The target is DinI from Pasteurellaceae: MTATIDIRIANMQKMEENKFARMMEIVEQRVGEEFPQTIVRVRKSSSISDINVFGLGKEGKKTVAEFMESLFEEGSAFDELNDEYY

The starting binder is a nanobody (VHH), numbered sequentially along its chain: DVQLVESGGGLVQAGGSLRLSCAASGFDIDLYYMYWGRQAPGKGREWVSGISPTSRTTYYASSVKGRFTISRDNAKNTLYLQMNNLKPEDTALYYCATITIFNRYFPGVADYWGQGTQVTVSS

All structures and outcomes described here are computed predictions, and none has been tested by experiment.

The first candidate is R104V, in CDR3, and neither it nor the starting design is predicted to be the better binder. The binder's Arg104 lies against the target's loop residue Gly75 and hydrogen bonds to its backbone, whereas valine only grazes the target's Phe72. The arginine's contacts therefore seem dispensable. The starting sequence remains the working design, to which each change is made until a better one replaces it.

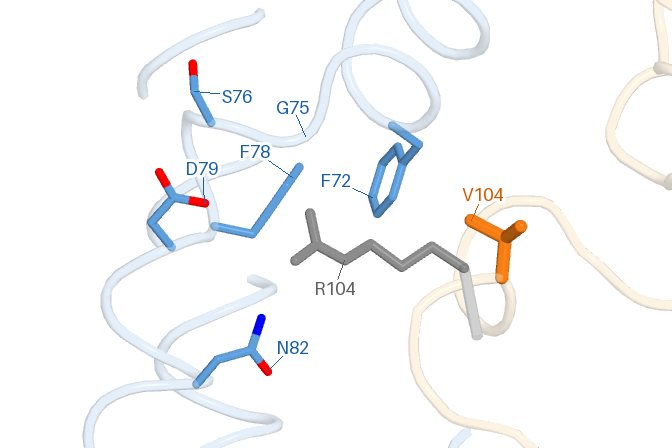
R104V near the target's Phe72 and Gly75, with the old side chain in gray, the new one in orange and target residues in blue. The close-ups each come from a single predicted structure, whose polar contacts are dashed; the text goes by what most predictions agree on, which may be fewer bonds.

Against the target, Y105F makes for essentially unchanged predicted binding. Tyr105, in CDR3, has no steady partner, while the phenylalanine rests against the target's Phe72 and Phe78, and the binder's Arg104 gains a hydrogen bond to the Phe72 backbone. Although an aromatic ring suits these nonpolar neighbors, the added contacts bring no clear benefit, and the change is not kept.

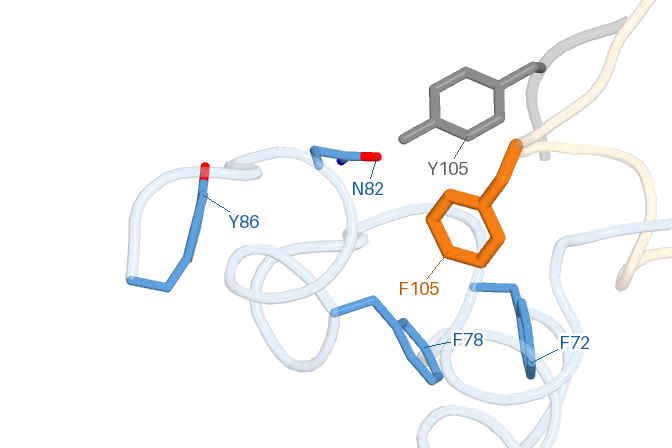
Y105F with the target's Phe72 and Phe78.

Carrying T54N, the binder is predicted to bind far worse than the working design. Thr54, in CDR2, sits against Glu66 and Glu69 on a target helix and hydrogen bonds to Glu69 through both backbone and side chain. The variant cannot be placed reliably on the target. Asparagine is also polar, but it probably cannot reproduce the geometry of threonine's short hydroxyl-bearing side chain. Thr54 stays.

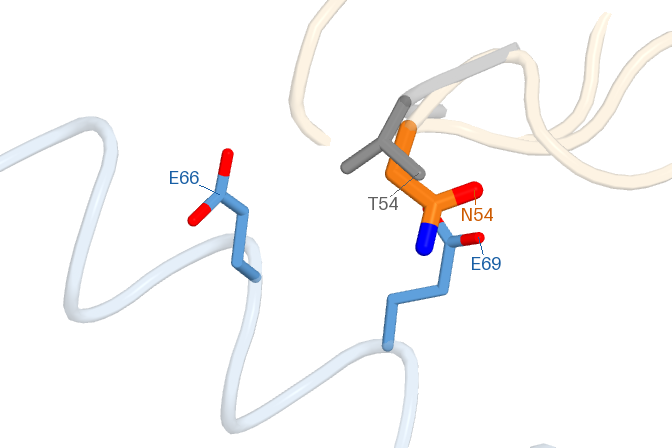
T54N laid onto the working design's pose, beside the target's Glu66 and Glu69.

The computed comparison of V109A with the working design is flat for binding. Val109, in CDR3, touches the target's loop residue Gln13, and alanine instead hydrogen bonds to that residue through its own backbone. Valine's extra bulk appears to matter little, and the working design is left as it is.

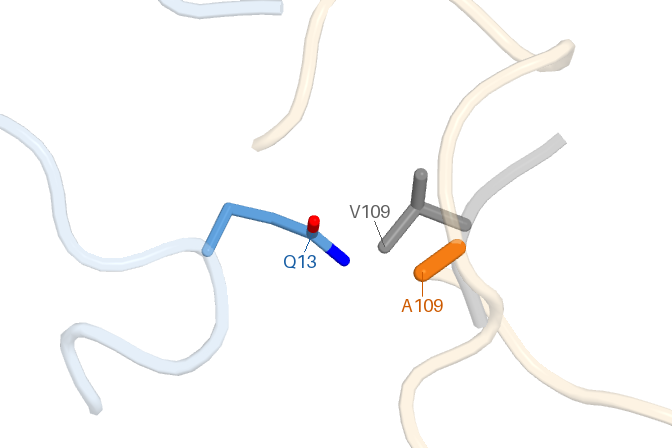
V109A beside the target's Gln13.

For S52N, the predicted binding verdict is strongly unfavorable. Ser52, in CDR2, hydrogen bonds to the target's Glu69, the same carboxylate held by the binder's Thr54. No dependable binding arrangement emerges with asparagine. Together with T54N, this suggests that the glutamate needs small hydroxyl groups at close range and accommodates a longer amide poorly. Serine is retained.

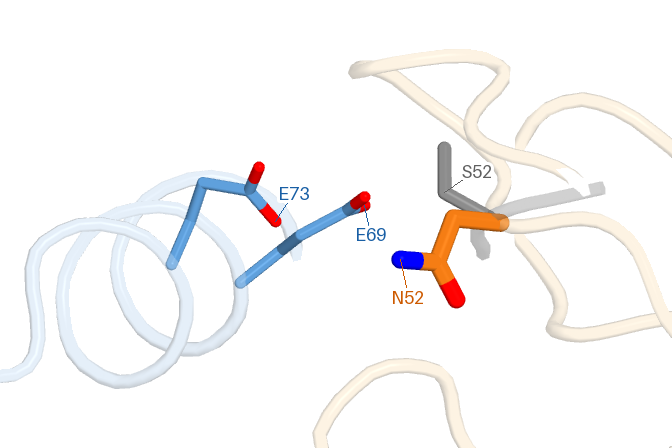
S52N with the target's Glu69 and Glu73.

Between the working design and the D111A candidate, the better predicted binder is the working design. Asp111, in CDR3, lies against the target's loop residue Met12, and the placement of the alanine variant is too uncertain for its contacts to be read. The aspartate may support this edge of the interface or the shape of CDR3, and it stays.

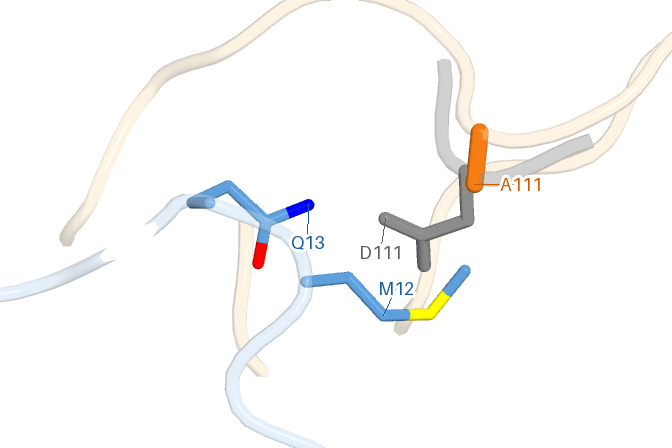
D111A with the target's Met12 and Gln13.

R104S is expected to make for a binder of about the same strength. Like valine before it, serine gives up the contact and hydrogen bond with the target's Gly75 and only brushes the target's Phe72. Since a polar and a nonpolar replacement are both tolerated, this CDR3 side chain probably contributes little. The change is not adopted.

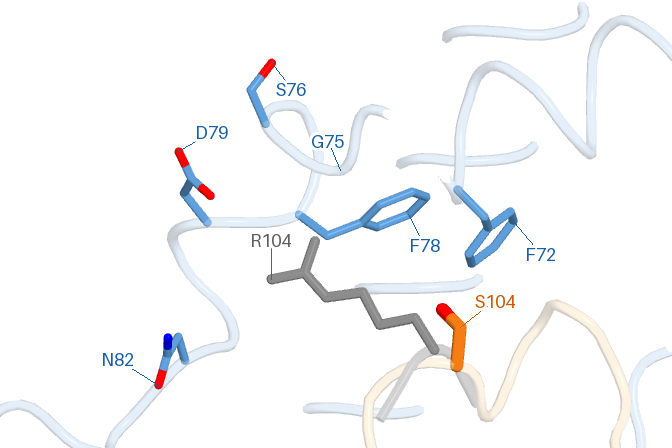
R104S near the target's Phe72 and Gly75.

With N103D, the binder is predicted to bind better than the working design. Both asparagine and aspartate rest against the target's Gln13, so the contacts do not explain the gain. The two side chains are nearly the same size, which points tentatively to charge or hydrogen bonding preference at this CDR3 position. N103D enters the working design.

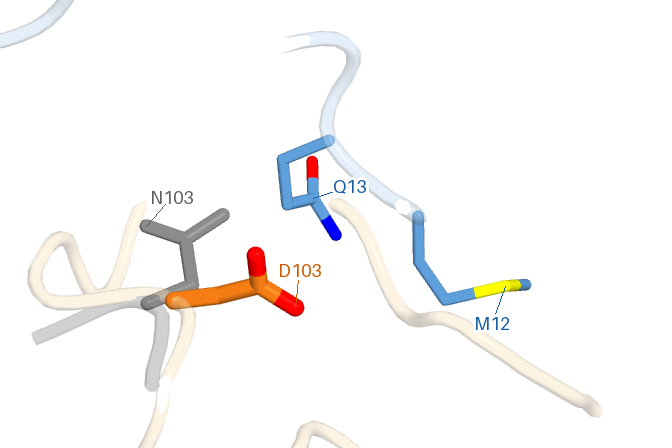
N103D beside the target's Met12 and Gln13.

Computed against the updated working design, F102P is strongly negative for binding. Phe102, in CDR3, fits into a largely hydrophobic site formed by the target's Ile9, Met23, Ser49, Met68 and Phe72. The proline variant has no trustworthy position on the target. Proline is unlikely to fill the space of the aromatic ring, and its constrained backbone may also distort the loop. Phe102 is kept.

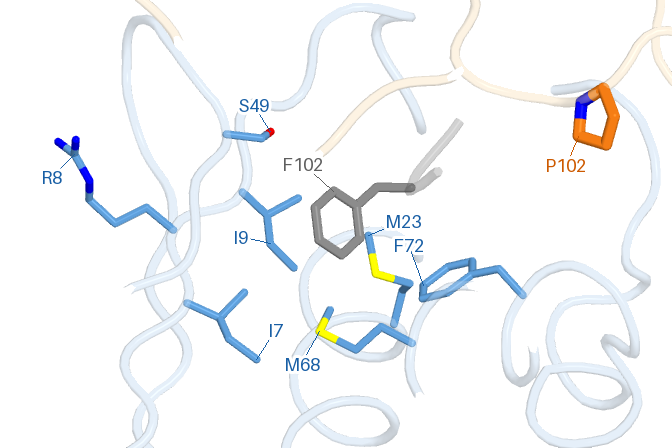
F102P laid onto the working design's pose, among the target's Ile9, Met23, Ser49, Met68 and Phe72.

For T100S, the modelled binding verdict is strongly favorable. Threonine and serine at this CDR3 position both make only glancing contact with the target's Ser49, but the binder's Leu31 now reaches the target's Met68. Removing a methyl group may let CDR1 and CDR3 settle more comfortably, although so small a contact difference hardly accounts for the size of the gain. T100S is carried forward.

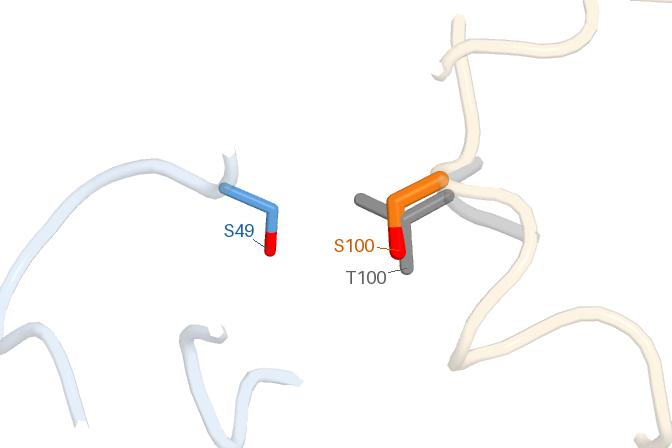
T100S beside the target's Ser49.

Of the working design and the Y112I candidate, neither is predicted to bind better. Tyr112, at the end of CDR3, touches the target's Met12 and hydrogen bonds to the backbone of the target's Ser47. Isoleucine has no lasting contact, while the binder's Tyr105 gains a hydrogen bond to the backbone of the target's Phe72. Either the lost contacts are minor or the new bond offsets them. Tyr112 stays.

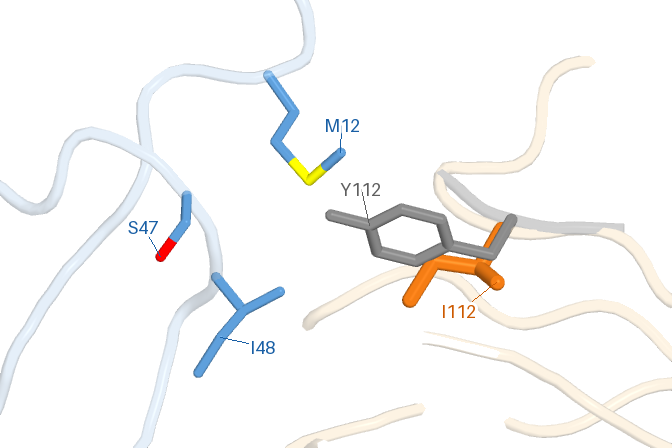
Y112I with the target's Met12, Ser47 and Ile48.

Against the target, P53N makes for a weaker predicted binder. Pro53, in CDR2, leans on the target's Glu69. Asparagine keeps that contact and adds a hydrogen bond from its backbone, but the binder's Tyr33 loses its hydrogen bond to the target's Glu73. That loss, perhaps together with the loss of proline's rigidity, seems to outweigh the new bond, and the change is set aside.

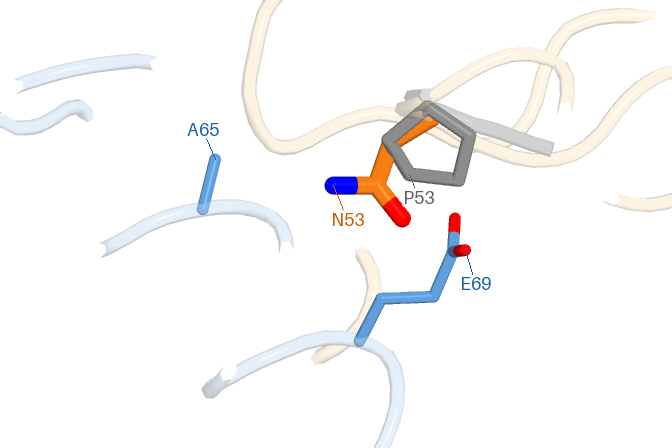
P53N beside the target's Ala65 and Glu69.

Carrying D30I, the binder is expected to bind better than the working design. Asp30, in CDR1, touches the target's Lys61 and forms a salt bridge with it. Isoleucine lies against both Lys61 and Ala65 on that helix, while the binder's Leu31 loses its own contact with Ala65. A nonpolar side chain plausibly suits the lysine's hydrocarbon stem and the alanine's methyl group, and the binder's Asp28 is still available to pair with the charge. D30I joins the working design.

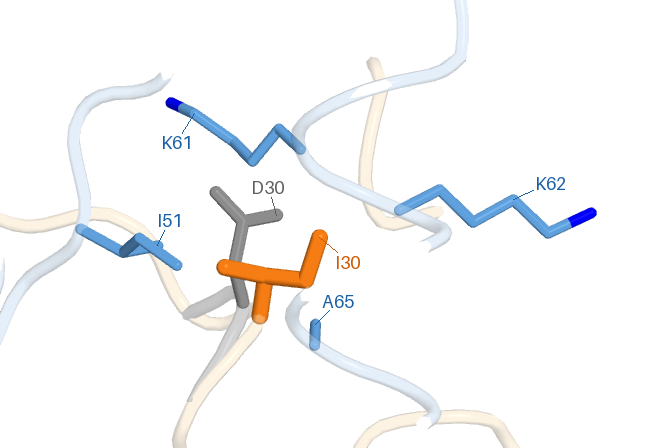
D30I with the target's Lys61 and Ala65.

The computed outcome for P107G is positive for binding. Neither proline nor glycine at this CDR3 position touches the target steadily. Nearby, however, the binder's Asp103 gains contact with the target's Met12, and the binder's Tyr105 settles against the target's Phe72 and Phe78. The effect is probably indirect, with glycine's flexible backbone letting its neighbors fit more closely. P107G is kept.

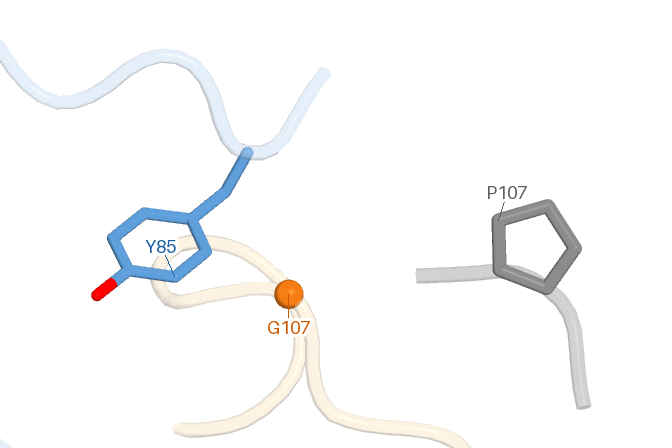
P107G near the target's Tyr85, with the previous binder laid onto the new pose.

For Y32N, the predicted verdict on binding is unfavorable. Tyr32, in CDR1, lies against the target's loop residue Ser49 and hydrogen bonds to its backbone. Asparagine, apparently too short, holds no steady contact, and the binder's Leu31 loses touch with the target's Asp50. New contacts from the binder's Tyr105 and Phe106, to the target's Gly75 backbone and Leu81 respectively, do not make up the difference. Tyr32 is retained.

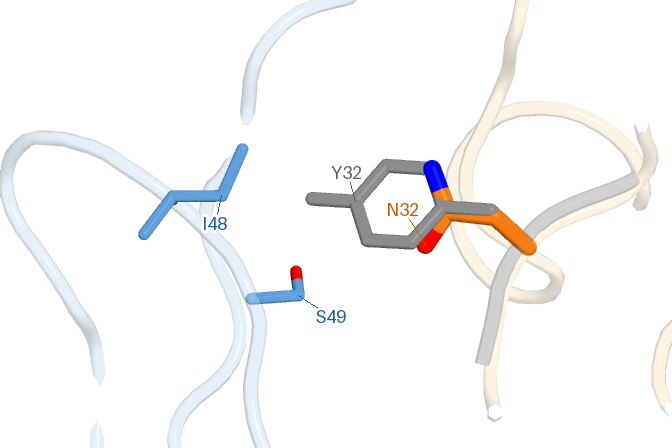
Y32N beside the target's Ile48 and Ser49.

Of the working design and the L31F candidate, the working design is predicted to bind better. Leu31, in CDR1, rests on the target's strand residues Asp50 and Ile51. Phenylalanine keeps Ile51 but trades Asp50 for the target's Lys61, Val64 and Ala65. Elsewhere, the binder's Arg56 gains a salt bridge to the target's Glu69, and its Tyr105 a hydrogen bond to the target's Gly75 backbone. However, the binder's Tyr32 and Phe102 lose packing against the target's Ser49 and Met23, respectively, and its Asp103 loses a hydrogen bond to the target's Met12 backbone. The larger ring may shift the binder away from more valuable contacts, and leucine stays.

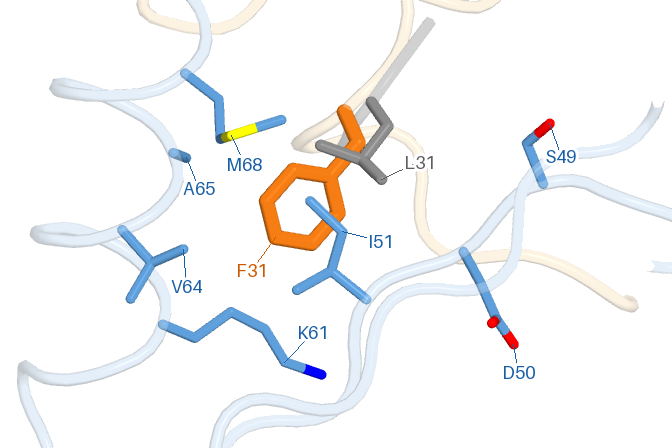
L31F among the target's Asp50, Ile51, Lys61, Val64 and Ala65.

The best design overall is D30I+T100S+N103D+P107G, which has a confidently modelled interface and is predicted to bind far better than the start. Its sequence is: DVQLVESGGGLVQAGGSLRLSCAASGFDIILYYMYWGRQAPGKGREWVSGISPTSRTTYYASSVKGRFTISRDNAKNTLYLQMNNLKPEDTALYYCATISIFDRYFGGVADYWGQGTQVTVSS

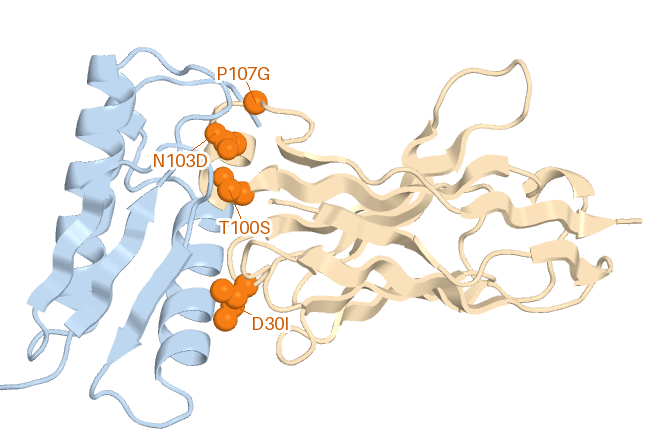
The whole final complex, with the target in pale blue, the binder in pale orange and the side chains that differ from the start as orange spheres.

The predictions favor a binder that engages DinI with all three CDRs. In CDR3, aromatic Phe102 fills the site around the target's Ile9, Met23, Met68 and Phe72, with the binder's Ile101 alongside. Aspartates at binder positions 103 and 111 suit the target's loop at Met12 and Gln13. Serine at 100 and glycine at 107 are preferred despite little or no direct contact, probably because they help CDR3 fit. In CDR2, the small hydroxyl side chains of Ser52 and Thr54, with Pro53 between them, hold the target's Glu69. In CDR1, nonpolar Ile30 covers the target's Lys61 and Ala65 next to the salt bridge from the binder's Asp28, while Leu31 and Tyr32 of the binder meet the target from Ser49 to Ile51.

The predictions most strongly disfavor asparagine at binder position 52 or 54 and proline at 102. They also argue against asparagine at 32 or 53, alanine at 111 and the bulkier phenylalanine at 31. Positions 104, 105, 109 and 112 tolerate the replacements tried without benefiting from them. Added contacts alone do not ensure better predicted binding, particularly when they come at the expense of existing ones.